A binder for this site on a thioredoxin family protein from Bacillota had to cover exposed leucines and tyrosines on a helix while accommodating the charged side chains around them. Burying nonpolar surface generally favors association, whereas burying a charge without a partner is costly.

Target sequence: MNLNGFLGAVVFMELYANAENLERVIIENEMVLVFFGNNSCGVCRDIKPKVKALLQKYPRIQGVFIDADSSIELSAVYNIFSLPAILVFTEGKEAVREARHISLRELEQKLDRYYYLLFEP

Starting minibinder, 74 residues: MTRREKLEEKMAVLLQYLKEYAKTDERARELKEEVMALAREFIEAEEVDEEAFRRGAALSEEISAFVAEKAAQQ

The two are predicted to dock like this:
């Protein structure tokens, strides 16, 4: 069971900045949401807790927080050019990419459909 | 249920059949990837055309045949 499923709590895994570690999480989990942000970004600070709250609906989604200031390599590898950014991976492949002006409503709609496909038949 | 919702539900069920076979069978892995690619097409599209529905039906039939073949080998 991943950390998101433990007692219904949602926890972002905060990885130290290493492309190999993030790739491993993406490959080893059926559904992963990666949030790129930093402490100097007010929008990032405002939206991160809202994304954490949203993920409570989806206990089998593994959430990951990446501090973009700590890992220029990861931002380059995943083509992150503005913050905040959210990537969602399903079965190891990128399925959703949102950046800058993230619509939580549109994000939730896509998460619902992928989550049903993968986990709720 | 809408036609899109019905096909998405069917694809979800087919994906569950494929997951165990895909651990050891290359054809199952390929079929699983086709299900996921079609799902992304349906989820990203505002409107899904008749060609996409036909591809979904054909894929469903192909997966059903694969599963039947694997069951007969046991």
């Amino acid at each position: 069971m991943n950390l998101n499923g433990f007692l219904g709590a949602v926890v972002f895994m905060e990885l130290y900045a290493n492309a190999e570690n993030l790739e491993r999480v993406i490959i080893e989990n059926e559904m992963v949401l990666v949030f790129f942000g930093n402490n100097s970004c007010g929008v990032c600070r405002d939206i991160k807790p809202k994304v954490k709250a949203l993920l409570q609906k989806y206990p089998r989604i593994q959430g990951v927080f990446i501090d973009a200031d700590s890992s220029i390599e990861l931002s380059a590898v995943y083509n992150i050019f503005s913050l905040p950014a959210i990537l969602v991976f399903t079965e190891g492949k990128e399925a959703v990419r949102e950046a800058r002006h993230i619509s939580l409503r549109e994000l939730e709609q896509k998460l619902d459909r992928y989550y049903y496909l993968l986990f709720e038949p | 249920m809408t036609r899109r919702e019905k096909l998405e539900e069917k694809m979800a069920v087919l994906l569950q059949y494929l997951k165990e076979y895909a651990k050891t069978d290359e054809r199952a892995r390929e079929l699983k990837e086709e299900v996921m690619a079609l799902a992304r097409e349906f989820i990203e599209a505002e409107e899904v055309d008749e060609e996409a529905f036909r591809r979904g039906a054909a894929l469903s039939e192909e997966i059903s045949a694969f599963v039947a073949e694997k069951a007969a080998q046991q």

All structures and changes in binding described here were predicted by computation, and none was observed experimentally. Each variant was compared with the reference, meaning the best design up to that point.

The first variant carried F42W in binder helix 2, where the backbone of F42 hydrogen-bonded to target R113. Predicted affinity rose, and W42 entered the reference. The tryptophan only grazed R113, but binder Q16 gained a hydrogen bond to the backbone of target L117, so the benefit may have been indirect.

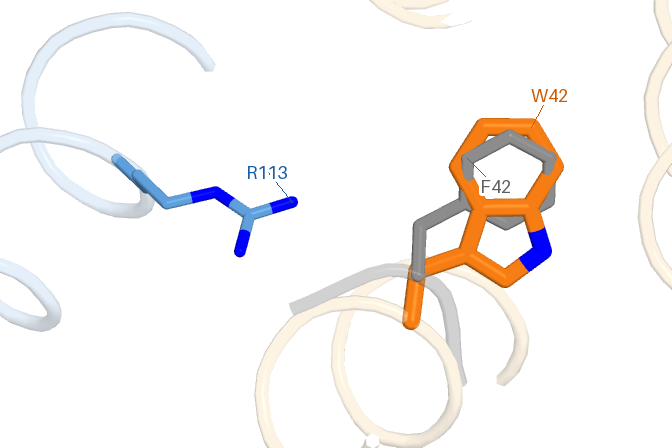
F42W beside target R113, with the old side chain gray, the new one orange and target residues blue. These views use one predicted model apiece and draw its polar contacts as dashes; a bond that most other predictions lack is treated as absent in the text.

M36I replaced a helix 2 methionine that rested against target E91, L117 and L118. The variant was predicted to bind far worse, and no reliable placement emerged. Isoleucine is also nonpolar, but it is shorter and branches near the backbone, so reach and shape probably mattered.

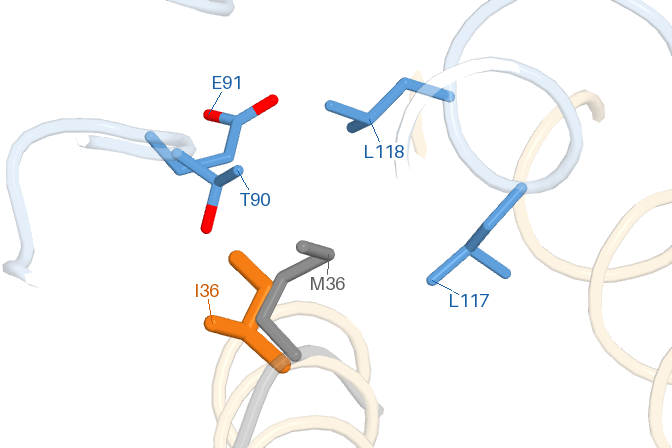
M36I overlaid on the reference pose, near target E91, L117 and L118.

M36H changed the same methionine, together with R4E in helix 1, where R4 lay near the like charge of target R113. Predicted affinity fell steeply, leaving the binding mode unresolved. Polar histidine may have suited the target leucines poorly, although the replacements were not tested apart.

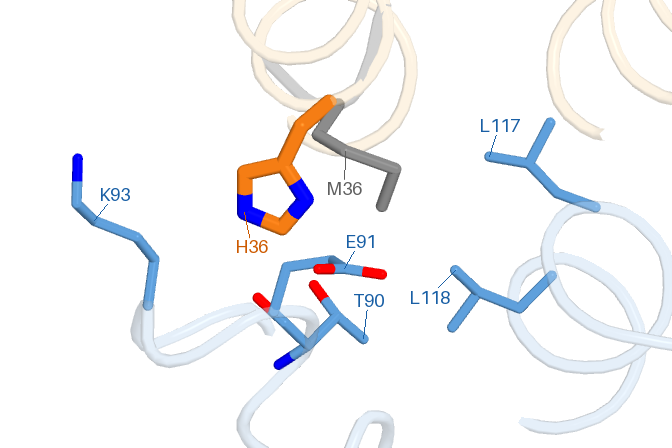
M36H overlaid on the reference pose, near target E91, L117 and L118.

R40E and E44P altered helix 2, where R40 lay against target K93, A95 and Y114, and E44 formed a salt bridge with target K110. The modelled interface deteriorated severely, with no dependable pose. Proline cannot form that bridge and can distort a helix, while glutamate lacks arginine's reach; either could have contributed.

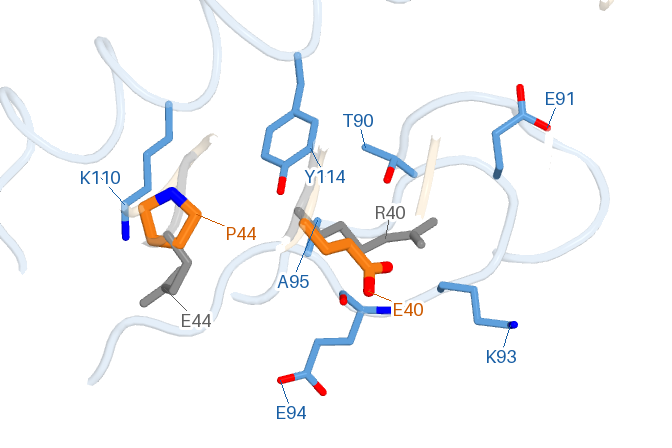
R40E and E44P overlaid on the reference pose, near target K93, A95, K110 and Y114.

R40K changed that arginine while keeping its charge, and I43R replaced a helix 2 isoleucine nestled against target K110, R113 and Y114. Predicted affinity was far lower, and the binder's position became uncertain. A new positive charge beside K110 and R113 was a plausible cause, though lysine may also have been a poor substitute at 40.

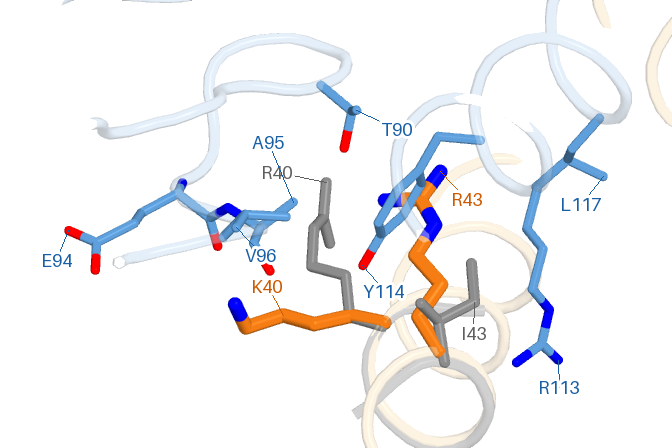
R40K and I43R overlaid on the reference pose, near target T90, A95, R113 and Y114.

A39I enlarged a helix 2 alanine that brushed target Y114 and L117, while I43Q made the nearby isoleucine polar. This variant was predicted to bind worse. It adopted a different pose, with I39 against target I72, A76 and F81, and Q43 touching target L83 and hydrogen-bonding to S75 and the I80 backbone. Added bulk or polarity may have disfavored the original site.

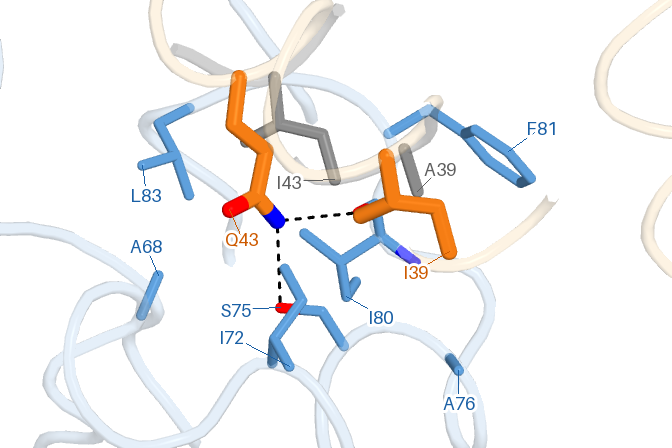
A39I and I43Q near target I72, S75, I80 and F81, with the old binder overlaid on the new pose.

At the same positions, both adjoining target Y114, came A39T and I43W. Predicted affinity dropped sharply, and no trustworthy complex was obtained. Both side chains grew, so crowding was a possible explanation.

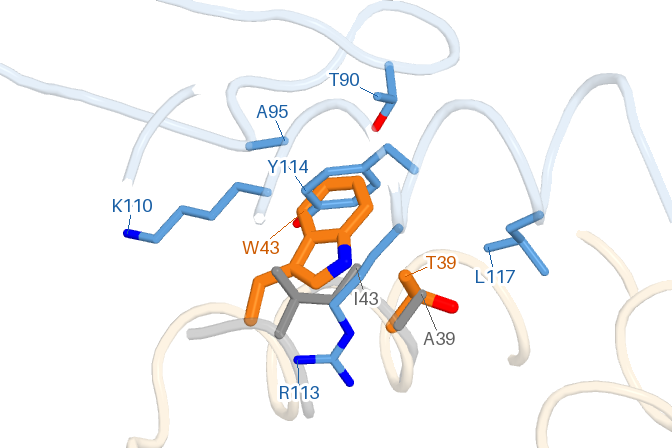
A39T and I43W overlaid on the reference pose, near target R113, Y114 and L117.

E9K in helix 1 and V35L in helix 2 replaced residues in marginal contact with target Y116 and L117, respectively. The modelled interface improved, and both were carried forward. K9 settled against Y116, L35 made no persistent target contact, and binder Q16 lost its hydrogen bond to L117. Lysine's long methylene chain may have suited the aromatic ring, or leucine may have favored the binder's helix.

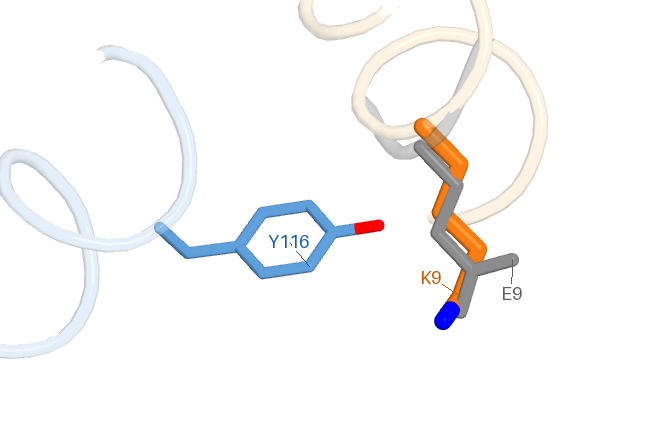
E9K beside target Y116.

V13I and K19M both lay in helix 1. V13 skimmed target P121, whereas K19 formed a salt bridge with target E30 and a hydrogen bond to the L118 backbone. Predicted affinity was much lower, without a well-defined pose. Methionine resembles lysine in length but lacks the ammonium group behind both interactions, making it the likelier cause.

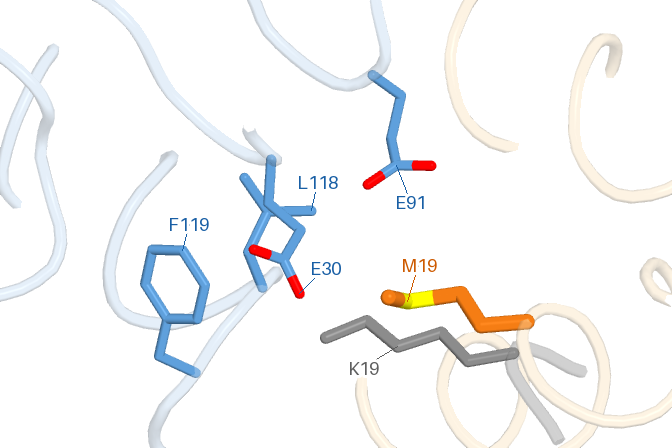
K19M near target E30, E91, L118 and F119.

L15V shortened a helix 1 leucine that contacted target L117 and L118. The replacement was expected to reduce affinity. V15 reached only L117, and binder M36 lost contact with target E91, suggesting that leucine's length helped keep this nonpolar cluster together.

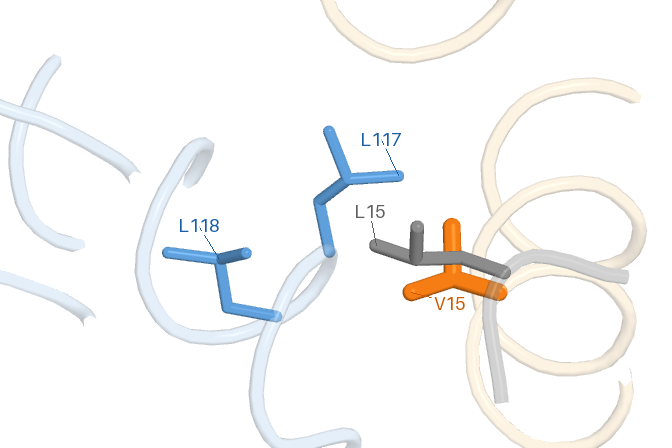
L15V beside target L117 and L118.

E8W replaced the helix 1 glutamate that paired with target R113, and V13M changed the valine near target P121. Predicted affinity was about the same, so the reference stood. W8 lay against target R113, Y116 and L117, M13 still hardly met P121, and binder R40 lost a hydrogen bond to target T90. New packing may have roughly offset the lost polar interactions.

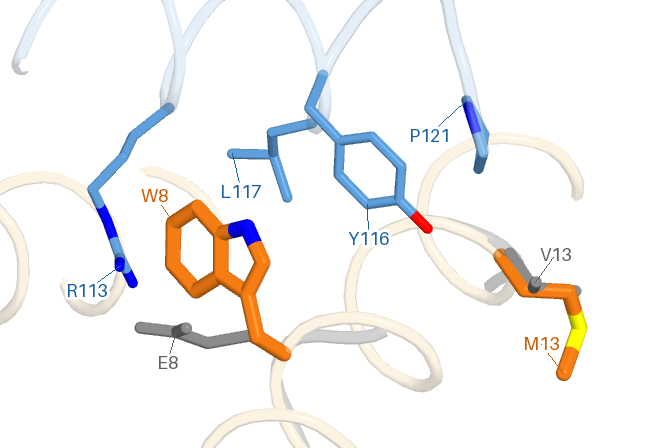
E8W and V13M near target R113, Y116, L117 and P121.

K19A truncated the lysine that engaged target E30 and the L118 backbone. On its own, it was predicted to bind far worse. Alanine made no lasting target contact, which pointed to the lysine's polar interactions as a major contribution.

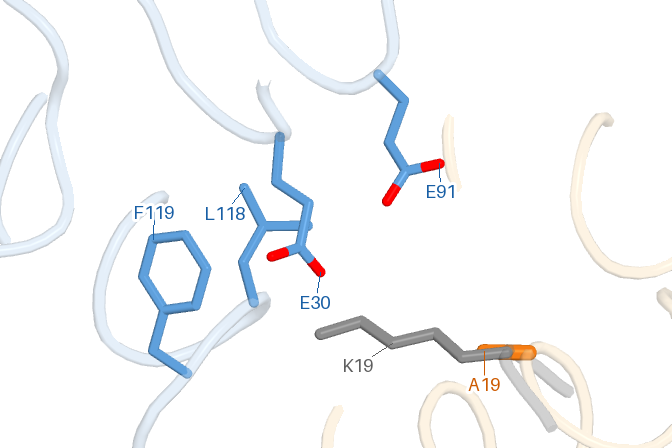
K19A near target E30 and L118.

I43M placed an unbranched side chain where isoleucine met target K110, R113 and Y114. Predicted affinity fell. Methionine touched the same residues, but the salt bridge from binder E44 to K110 disappeared. Isoleucine's more rigid shape may have helped organize its neighbors.

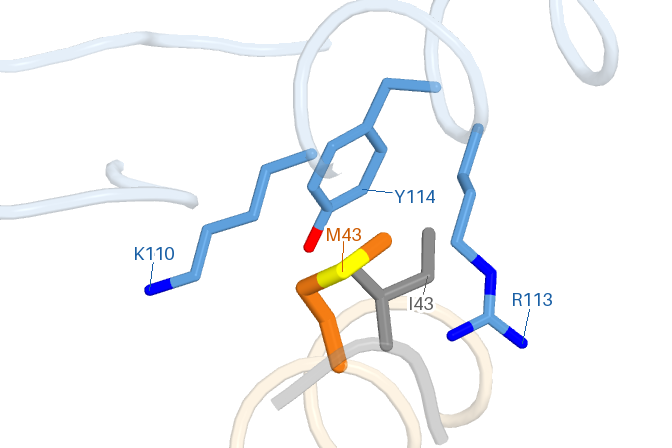
I43M beside target K110, R113 and Y114.

K19I put a branched hydrocarbon in place of the lysine facing target E30 and L118. The modelled interface deteriorated greatly. I19 touched target E91 instead, binder M36 lost its E91 contact, and binder R40 parted from target T90 and K93. Nonpolar bulk apparently could not stand in for the charged group.

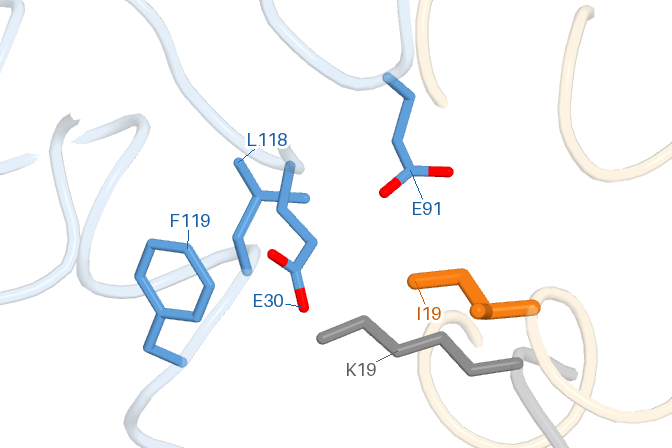
K19I near target E30, E91 and L118.

E44D shortened the acid paired with target K110, and A52L enlarged a helix 3 residue with no stable target contact. Predicted affinity was higher, and both joined the reference. D44 only just reached K110, L52 stayed off the target, and binder Q16 regained its hydrogen bond to the L117 backbone. A subtle repositioning was possible, but the replaced residues' own contacts did not explain the gain.

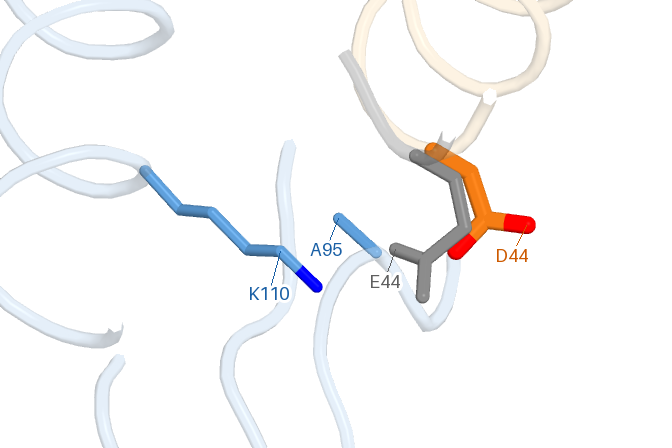
E44D near target A95 and K110.

R4E, reversing the charge near target R113, was next paired with K6I, at a helix 1 position that did not engage the target. This variant was predicted to bind better and became the reference. Neither new residue held a target contact. Relief of repulsion may have helped, though K6I was not tested separately. The result also made M36H the stronger suspect in the earlier pairing with R4E.

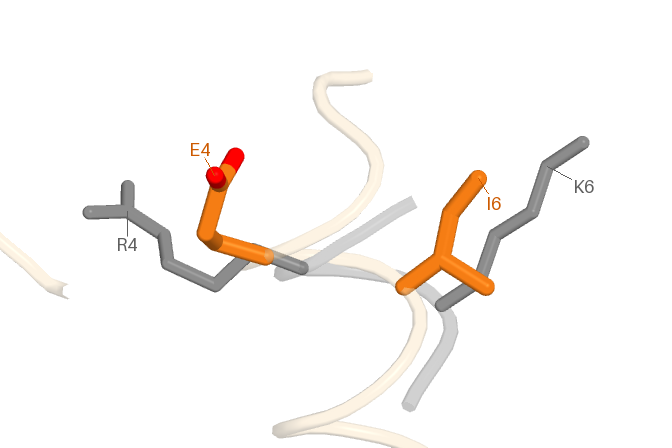
R4E and K6I, with no target residue close enough to draw.

M36I and I43L exchanged nonpolar residues at the contacts with target E91, L117 and L118 and with target K110, R113 and Y114, respectively. Predicted affinity fell a long way, and the binder could not be placed reliably. M36I alone had behaved similarly, so little could be inferred about leucine at 43.

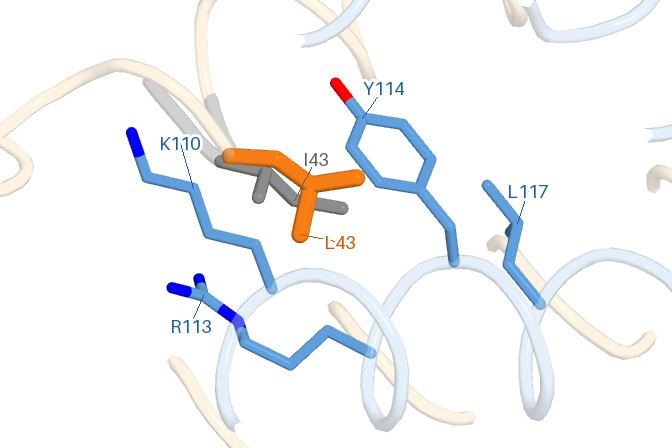
I43L overlaid on the reference pose, near target K110, R113 and Y114.

K9L replaced the lysine lying on target Y116, and K32H replaced a helix 2 lysine salt-bridged to target E91. Together they were expected to reduce affinity greatly, and the pose was indeterminate. Histidine, shorter and mostly neutral, probably could not sustain that bridge, but K9L may have contributed too.

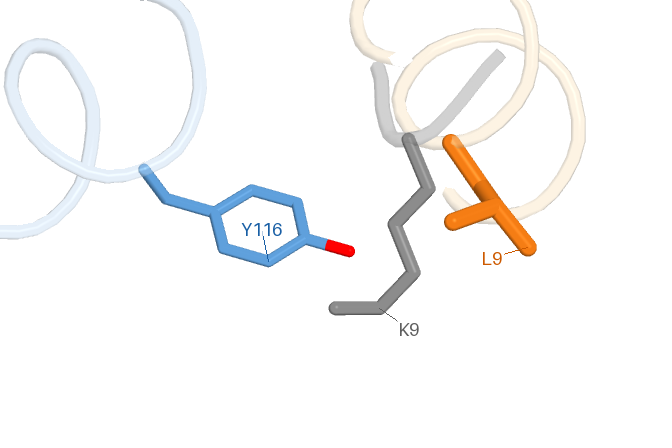
K9L overlaid on the reference pose, beside target Y116.

E8D shortened the partner of target R113, while M11D replaced a helix 1 methionine at the edge of target L117. Predicted affinity was far lower, with no convincing arrangement of the complex. Aspartate is a poor helix former, and it may also have fallen short of R113 or brought charge too near L117.

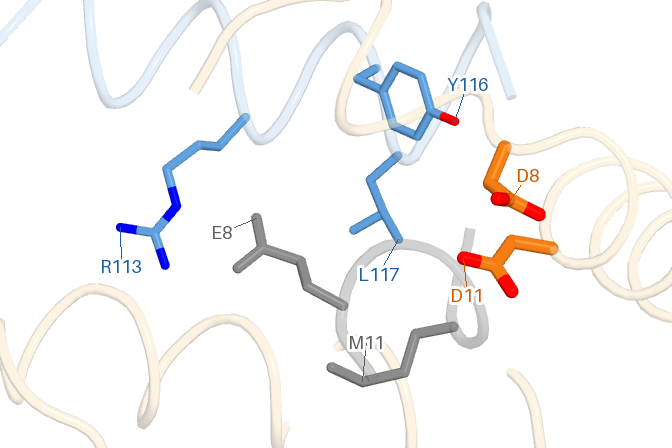
E8D and M11D overlaid on the reference pose, near target R113, Y116 and L117.

The best design overall carried R4E, K6I, E9K, V35L, F42W, E44D and A52L, and was predicted to bind far better than the start. Its interface was modelled with confidence, and in that structure D44 did form a salt bridge with target K110.

Final sequence: MTREEILEKKMAVLLQYLKEYAKTDERARELKEELMALAREWIDAEEVDEELFRRGAALSEEISAFVAEKAAQQ

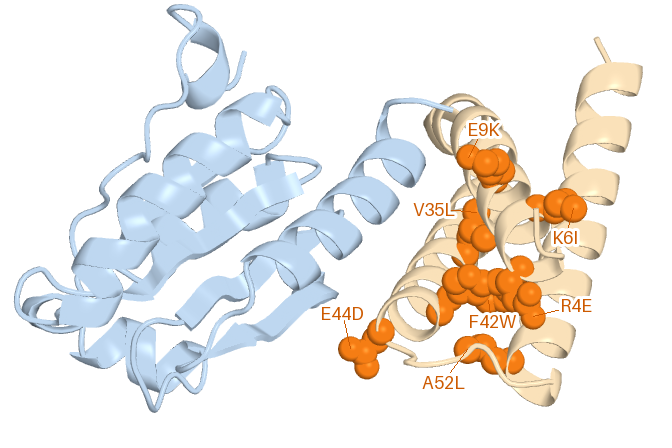
The final complex, with the target pale blue, the binder pale orange and side chains differing from the start as orange spheres.

For this target, the predictions favored a closely fitted nonpolar center: binder L15 and a long, flexible M36 over target L117 and L118, with a branched I43 against target K110, R113 and Y114. Binder A12 and Q16 also contacted the target's C-terminal end but were never varied. Around the center, the predictions favored complementary charges, most clearly binder K19 reaching target E30 and the L118 backbone. Binder K32 faced target E91, acids at 8 and 44 faced target R113 and K110, K9 lay on target Y116, and R40 spanned target T90 and Y114, although these positions were changed only in pairs.

The changes to avoid were removing the charge at 19, shortening 15 and reshaping 36 or 43, even with another nonpolar residue. Predicted gains came from variants that left those positions intact and adjusted the rim of the interface or residues outside it.